Antibody Fv design against the Bacillaceae molybdopterin synthase sulfur carrier subunit

Target sequence: MNKVLFFAHLRDAVGKELIEINASGKTVGELKEELTEKYHLPRMETVMTAINEEFASNDEVIQDGDEIAFIPPVSGG

Starting Fv: VH: QVQLVQSGAEVKKPGASVKVSCKASGYTSTSYDMNWVRQAPGQGLEWMGEIIIRFGIPYYDEKFQGRVTMTRDTSISTAYMELSRLRSDDTAVYYCARLIEEGDTLKEYWGQGTTVTVSS VL: DIQMTQSPSFLSASVGDRVTITCRASQSIGILVAWYQQKPEKAPKRLIYKASILMSGVPSRFSGSGSGTEFTLTISSLQPEDFATYYCQQIYEPIKTFGQGTKLEIK

Modelled complex:
């Protein structure tokens, strides 16, 4: 199971501080696509991702127990 | 019992800086964002920015870019907003605010406001 | 930045009236708008988010609607405690701009 955390305007769009899902084996990019579809999230391709408080690329594979945070870009969104 | 308690009123001269604090209490789960909003006398609400408390990452409205700094100290559950190079039209009440998930709904909590007066 | 324009700027009404306040976004923002009430010398209170969802404890006489660029806050039967200033806010992007406000006054 994975905890997924939303910040800034993404928190408003999801309507929750976090969700719990099974994303083990997916890439960060695959998870972004799924959440964009489910919650109609704007411009997720520009959103930074942290796994266990370290920034990660879209190609990184999520592991069981990872905590994932989506952080909007600072310099122009 | 969630409360946001802000620092007291300030009187400043043009060119000075002000740092407003906002201490969170009465909430045991994590809240990861703090918003700052100001309101000049007789004027509307003006969103200044927010900080993601967990990562210390701020977002500023372009009107304040270069003059505002938002920080936090997680060890004392306190967020800060500092505005530099003050001018008379920065006279306003400054609020902190956050959304907190309580049960299956969102609630929004506001500080009591901090009056900052900029006059020569 | 996304600009939010409210109309009217001022509205005079009587207890029991149905009132409507509109907010227009400078670009499509889906349903990502919030509405606020502010009484004199008080902090604002969020009433509605995502265009139509009432915050906990908000009376059912308040409702919101709209999508894309045009949004409406409606009070179906105005009460004495509803005389306040109302703001919309876009929540579509990290920079969450407010509308200029609508002051609702007792007639």
């Amino acid at each position: 199971m994975n905890k997924v955390l939303f910040f800034a305007h993404l928190r408003d769009a999801v309507g929750k501080e976090l969700i719990e899902i099974n994303a083990s084996g997916k890439t960060v990019g695959e998870l972004k696509e799924e959440l964009t579809e489910k919650y109609h999230l704007p411009r997720m391709e520009t959103v930074m991702t942290a796994i266990n408080e370290e920034f990660a690329s879209n190609d990184e594979v999520i592991q069981d127990g990872d905590e994932i945070a989506f952080i909007p870009p600072v310099s122009g969104g | 019992q969630v409360q946001l308690v802000q620092s007291g009123a300030e009187v400043k001269k043009p060119g000075a800086s002000v740092k407003v604090s906002c201490k969170a209490s009465g909430y045991t789960s994590t809240s990861y964002d703090m918003n700052w909003v100001r309101q000049a006398p007789g004027q509307g609400l003006e969103w200044m920015g927010e900080i993601i408390i967990r990562f210390g990452i701020p977002y500023y409205d372009e009107k304040f870019q270069g003059r505002v700094t938002m920080t936090r100290d997680t060890s004392i559950s306190t967020a800060y907003m500092e505005l530099s190079r003050l001018r008379s039209d920065d006279t306003a009440v400054y609020y902190c605010a956050r959304l907190i998930e309580e049960g299956d709904t969102l609630k929004e909590y506001w500080g009591q406001g901090t009056t900052v007066t900029v006059s020569s | 930045d996304i600009q939010m324009t409210q109309s009217p700027s001022f509205l005079s009404a009587s207890v029991g009236d149905r009132v409507t306040i509109t907010c227009r976004a400078s670009q499509s923002i889906g349903i990502l708008v919030a509405w606020y009430q502010q009484k004199p010398e008080k902090a604002p209170k969020r009433l509605i988010y995502k265009a139509s969802i009432l915050m906990s404890g908000v009376p059912s006489r308040f409702s919101g609607s709209g999508s894309g660029t045009e949004f409406t806050l409606t009070i179906s039967s105005l009460q004495p405690e509803d005389f306040a200033t109302y703001y919309c806010q876009q929540i579509y992007e990290p920079i969450k701009t407010f509308g200029q406000g609508t002051k609702l006054e007792i007639k």

On this sulfur carrier subunit, the starting heavy chain covers a hydrophobic patch around F7, A50, A69 and I71 and reaches the acidic E17, E53 and E67. The light chain meets target H9, D12, A13 and P42. Numbering is sequential along each chain. All structures and outcomes are computed rather than measured. Each trial modifies the working design, the best one so far.

Trial 1 combines heavy-chain Y32->A/D33->G/I52->N with light-chain Y92->I. Heavy-chain D33 hydrogen-bonds to the target A8 backbone and, like the isoleucine, rests against target F7, which heavy-chain Y32 grazes. Light-chain Y92 touches target P42. The predicted verdict is strongly destabilizing for binding. Glycine loses both aspartate contacts, a plausible cause, though no mutation is isolated.

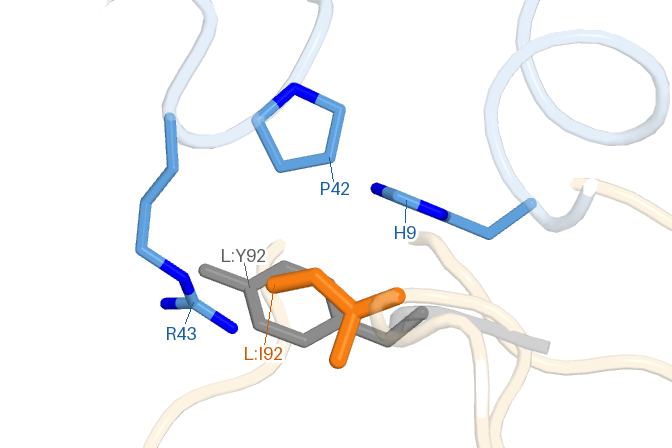
Light-chain Y92->I beside target H9, P42 and R43, with the old side chain gray, the new one orange and target residues blue. Throughout, dashed lines are the polar contacts of just the one model drawn; only those that persist from model to model count as bonds in the text.

Trial 2 makes heavy-chain F55->L/L99->I. The phenylalanine spans the hydrophobic patch, while the original leucine grazes target R11, D12 and E17. Modelled association seems to deteriorate. Heavy-chain L55 keeps target F7 and I71 but misses A50 and A69, suggesting that the patch needs a broader side chain.

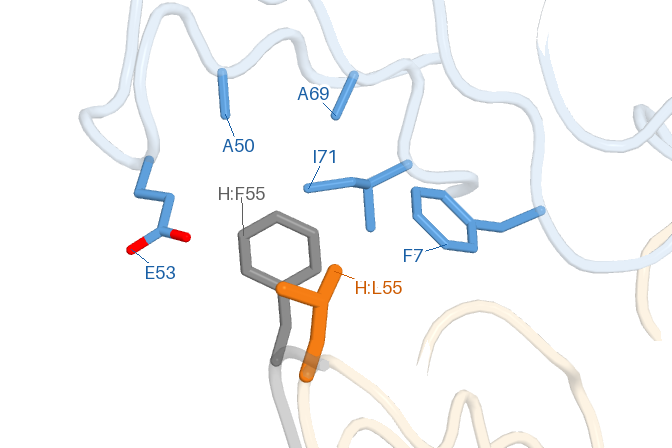
Heavy-chain F55->L beside target F7, A50, A69 and I71.

Trial 3 pairs heavy-chain D104->G with light-chain G30->E, both at positions without steady target contact. The pair barely moves predicted binding and is not kept. The glutamate brushes target H40 and light-chain Y92 engages target R43, without evident benefit.

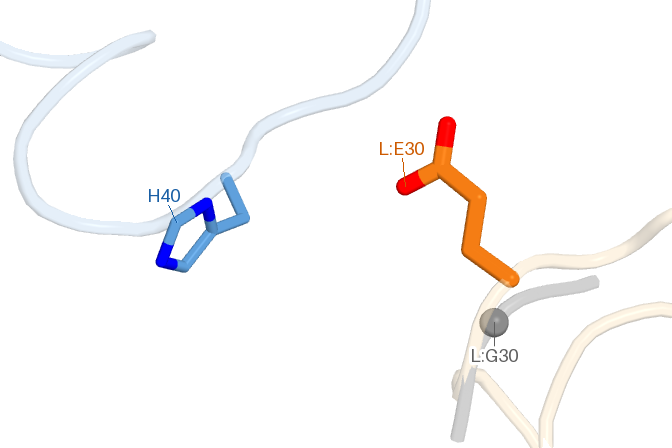
Light-chain G30->E beside target H40.

Trial 4 makes heavy-chain I100->F and light-chain I91->V. The first isoleucine grazes target E17, and the second rests on target D12. With both in place, predicted binding rises, and this becomes the working design. Their own contacts hardly change, so the benefit may be indirect: heavy-chain R98 now forms a salt bridge with target E17, heavy-chain L99 meets target R11, and the light-chain Y92 backbone bonds to target R43.

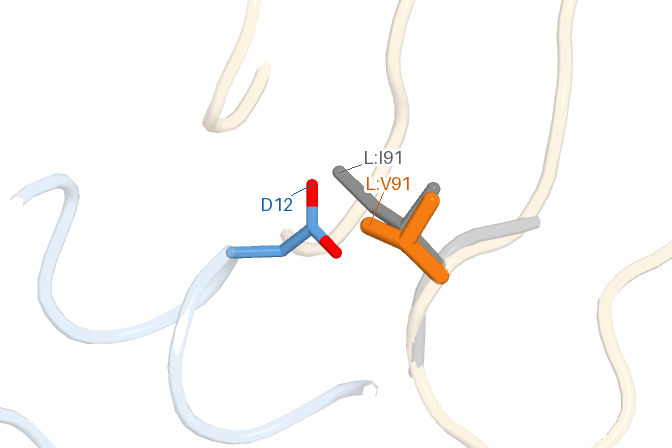
Light-chain I91->V beside target D12.

Trial 5 pairs heavy-chain S31->T with light-chain L32->G. The serine touches target L5 and bonds through its backbone to target R11, while the leucine covers target A13 and P42. The computed effect is destabilizing. Threonine preserves its contacts, but glycine makes none, the likelier cause. The salt bridge to target E17 also disappears.

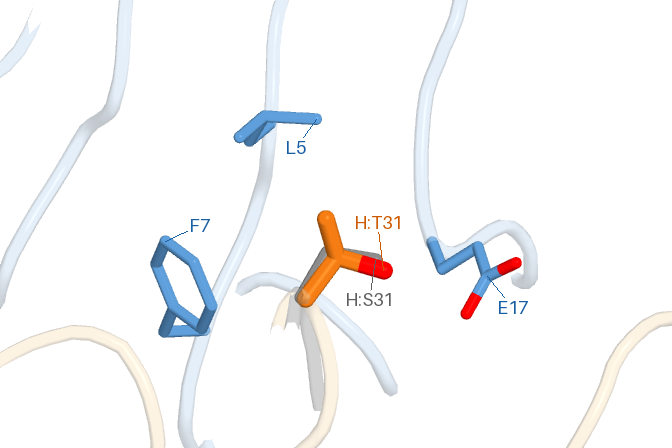
Heavy-chain S31->T beside target L5, F7 and E17.

Trial 6 combines heavy-chain Y27->K/F55->V with light-chain K50->Y/E93->T. Heavy-chain F55 covers the hydrophobic patch and light-chain K50 bonds to the target A13 backbone, while the other two make glancing contacts. Predicted association seems to deteriorate sharply. No reliable bound arrangement emerges, so contacts cannot explain the result.

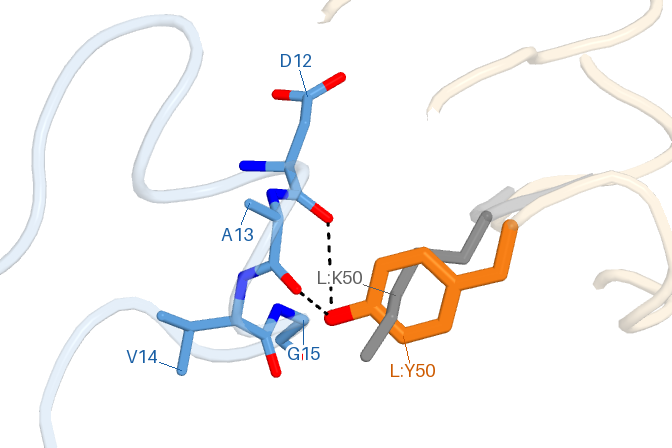
Light-chain K50->Y beside target D12, A13, V14 and G15.

Trial 7 makes heavy-chain D33->A and light-chain L32->G. The aspartate engages target F7 and A8, and the leucine target A13 and P42. The pair pushes predicted binding far downward. All those contacts vanish. The drop exceeds that of trial 5, which shares the glycine, suggesting that the aspartate matters in itself.

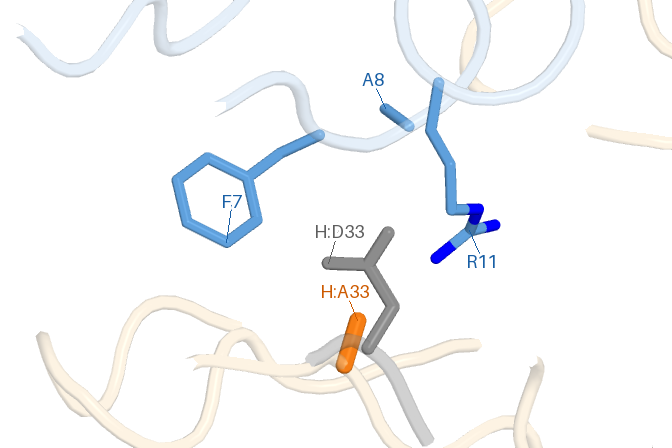
Heavy-chain D33->A beside target F7, A8 and R11.

Trial 8 pairs heavy-chain S31->T with light-chain G30->Q. The serine contacts target L5 and R11, and the glycine has no steady partner. Predicted binding rises, and both mutations are carried forward. Threonine keeps the serine's contacts, while glutamine brushes target H40 and P42, a thin explanation for the gain. The result further implicates light-chain L32->G in trial 5.

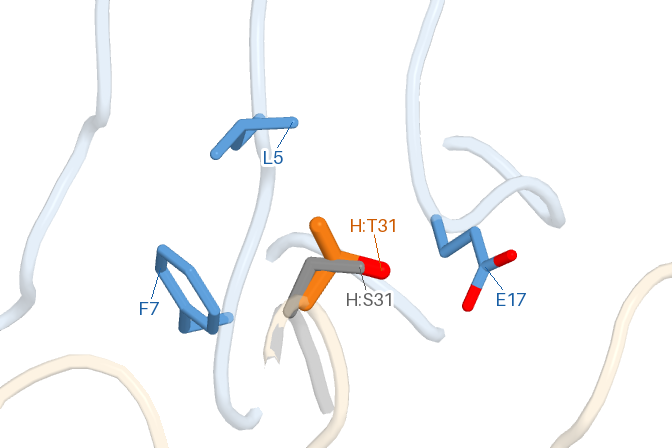
Heavy-chain S31->T with target L5, F7 and E17.

Trial 9 combines heavy-chain R54->K/E108->M with light-chain M55->L/E93->T. The arginine forms salt bridges with target E53 and E67, light-chain E93 grazes target H9 and R43, and the others lack steady contacts. The predicted verdict is stabilizing, and all four join the working design. Lysine keeps both bridges and adds packing against target L5. Heavy-chain L106 gains target R11, although light-chain K96 loses its bridge to target D12. The extra packing may help, but credit cannot be assigned.

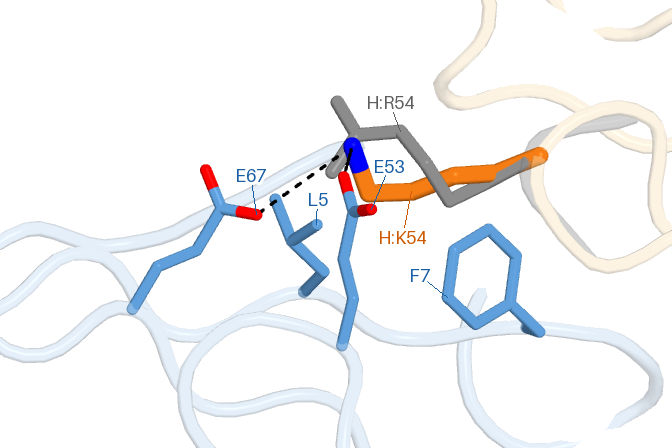
Heavy-chain R54->K beside target L5, F7, E53 and E67.

Trial 10 makes heavy-chain G103->D and light-chain T93->E. The glycine has no steady contact, and the threonine skims target H9 and R43. Modelled association seems to hold, and neither is kept. Contacts are unchanged, suggesting that this threonine contributes little to the previous gain.

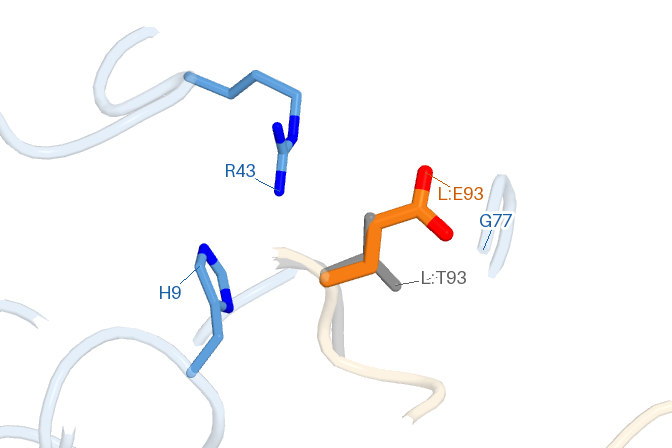
Light-chain T93->E beside target H9, R43 and G77.

Trial 11 makes light-chain V91->H/Y92->V. The original valine touches target D12, while the tyrosine lies against target P42 and R43 and hydrogen-bonds to the latter. These mutations push predicted binding downward. Histidine still touches target D12, but light-chain V92 loses target R43, the more likely cost.

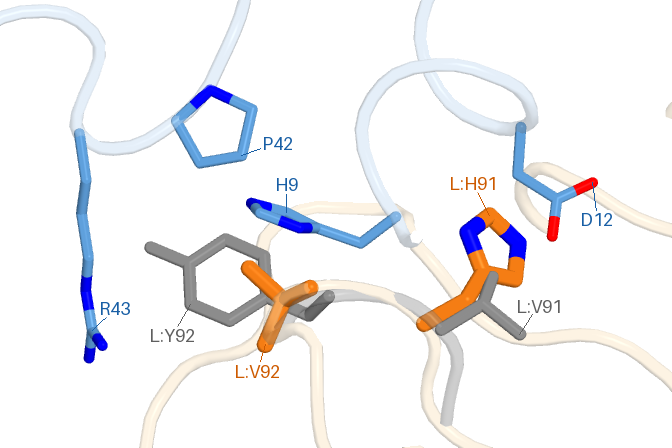
Light-chain V91->H/Y92->V beside target H9, D12, P42 and R43.

Trial 12 combines heavy-chain I57->Y/Y59->L with light-chain Y49->M/K50->I. Heavy-chain I57 touches target I71, and heavy-chain Y59 lies against target P72 and V74, bonding to the proline's backbone. Light-chain Y49 grazes target D12 and G15, and the lysine bonds to target A13. Computed binding falls steeply. Both heavy-chain replacements touch only target V74, and both backbone hydrogen bonds disappear, so several losses probably add up.

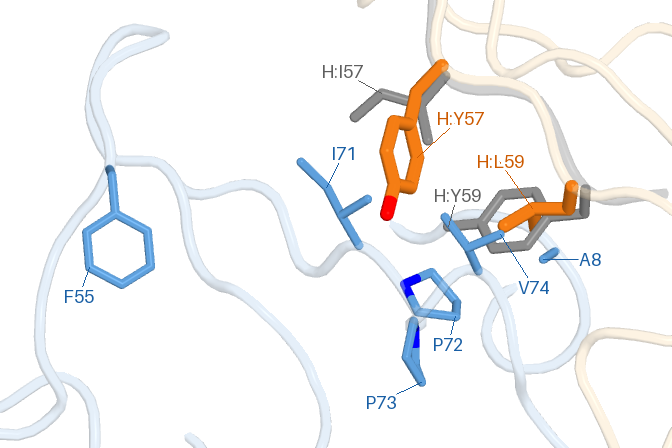
Heavy-chain I57->Y/Y59->L beside target I71, P72, P73 and V74.

Trial 13 combines heavy-chain Y27->F/D33->E/Y59->D with light-chain Y49->F. Heavy-chain D33 engages target F7 and A8, heavy-chain Y59 engages target P72 and V74, and the other tyrosines make marginal contacts. The modelled effect is destabilizing. Glutamate keeps the old contacts and adds a salt bridge to target R11, while heavy-chain D59 bonds to target S75. Lost packing against target P72 and I71 may outweigh these polar gains.

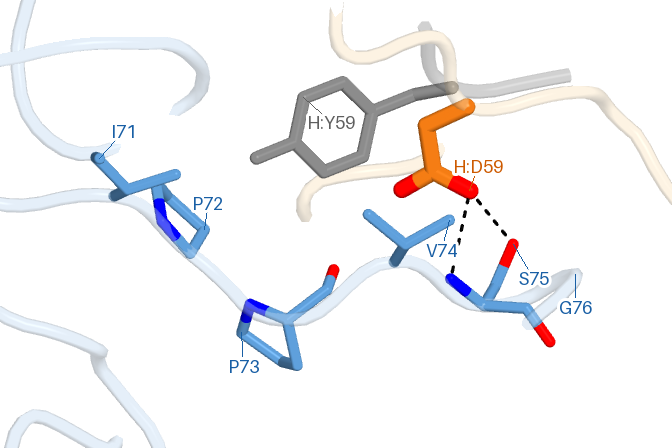
Heavy-chain Y59->D beside target I71, P72, V74 and S75.

Trial 14 pairs heavy-chain D33->S with light-chain Y49->K. The aspartate contacts target F7 and A8, and the tyrosine skims target D12 and G15. Predicted association seems to weaken. Lysine bonds to the target G15 backbone, but serine loses the bond to target A8 and most contact with target F7, probably the greater effect.

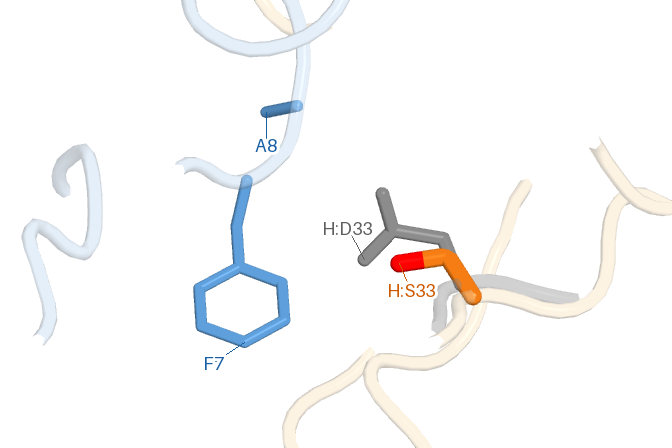
Heavy-chain D33->S beside target F7 and A8.

Trial 15 makes heavy-chain Y59->R and light-chain K50->N, replacing the partners of the target P72 and A13 backbones. The pair pushes computed binding downward. Arginine bonds to the backbones of target P72 and P73 but loses the ring's packing, and asparagine bonds to the target D12 backbone instead. Hydrogen bonds alone apparently do not replace the original fit.

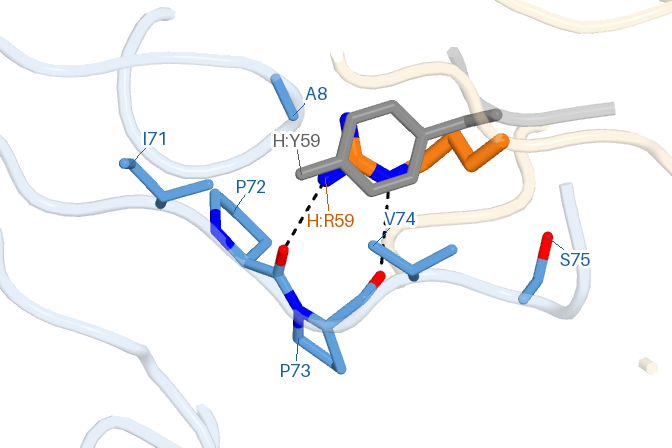
Heavy-chain Y59->R beside target P72, P73 and V74.

Trial 16 pairs heavy-chain L106->V with light-chain Y92->G. The leucine covers target R11, G15 and K16, and the tyrosine target P42 and R43. With both in place, predicted binding falls. Valine reaches only target G15, and glycine keeps just its backbone bond to target R43, so reduced packing is the likely reason.

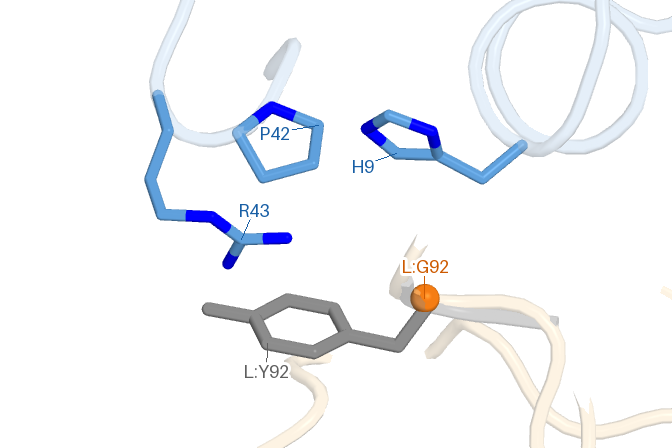
Light-chain Y92->G beside target H9, P42 and R43.

Trial 17 combines heavy-chain F100->T/T105->G with light-chain V91->T/T93->E. The valine rests on target D12, the phenylalanine grazes target E17, and the original threonines contact little or nothing. The predicted verdict is neutral, and the working design stands. Light-chain T91 adds a hydrogen bond to target D12, perhaps offsetting the lost bridge between heavy-chain R98 and target E17.

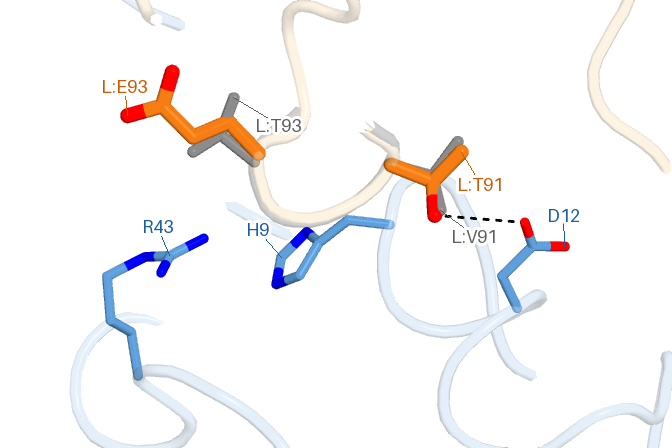
Light-chain V91->T/T93->E beside target H9, D12 and R43.

The best design is the one from trial 9, carrying heavy-chain S31->T/R54->K/I100->F/E108->M and light-chain G30->Q/M55->L/I91->V/E93->T. It is predicted to bind far better than the start, with a confidently modelled interface.

Final Fv: VH: QVQLVQSGAEVKKPGASVKVSCKASGYTSTTYDMNWVRQAPGQGLEWMGEIIIKFGIPYYDEKFQGRVTMTRDTSISTAYMELSRLRSDDTAVYYCARLFEEGDTLKMYWGQGTTVTVSS VL: DIQMTQSPSFLSASVGDRVTITCRASQSIQILVAWYQQKPEKAPKRLIYKASILLSGVPSRFSGSGSGTEFTLTISSLQPEDFATYYCQQVYTPIKTFGQGTKLEIK

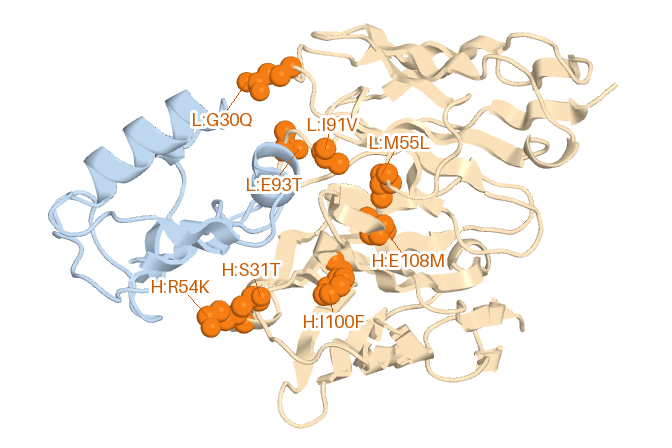
The final complex, with the target pale blue, the binder pale orange and side chains that differ from the start as orange spheres.

The predictions favor broad packing supported by hydrogen bonds to the target backbone, though every preference is inferred from grouped mutations. They favor aromatic heavy-chain F55 over the hydrophobic patch, flanked by heavy-chain I52 and I57, with heavy-chain D33 at target F7 and A8 and heavy-chain Y59 at target P72 and V74. Positive charge at heavy-chain 54 suits target E53 and E67, and leucine at heavy-chain 106 spans target R11, G15 and K16. They also favor light-chain L32 and K50 around target A13, and the light-chain Y92 ring against target P42 and R43. Heavy-chain 103 to 105 and light-chain 93 appear tolerant of change. The predictions argue against shrinking heavy-chain D33 or these aromatic and leucine side chains, and against trading their packing for extra polar contacts.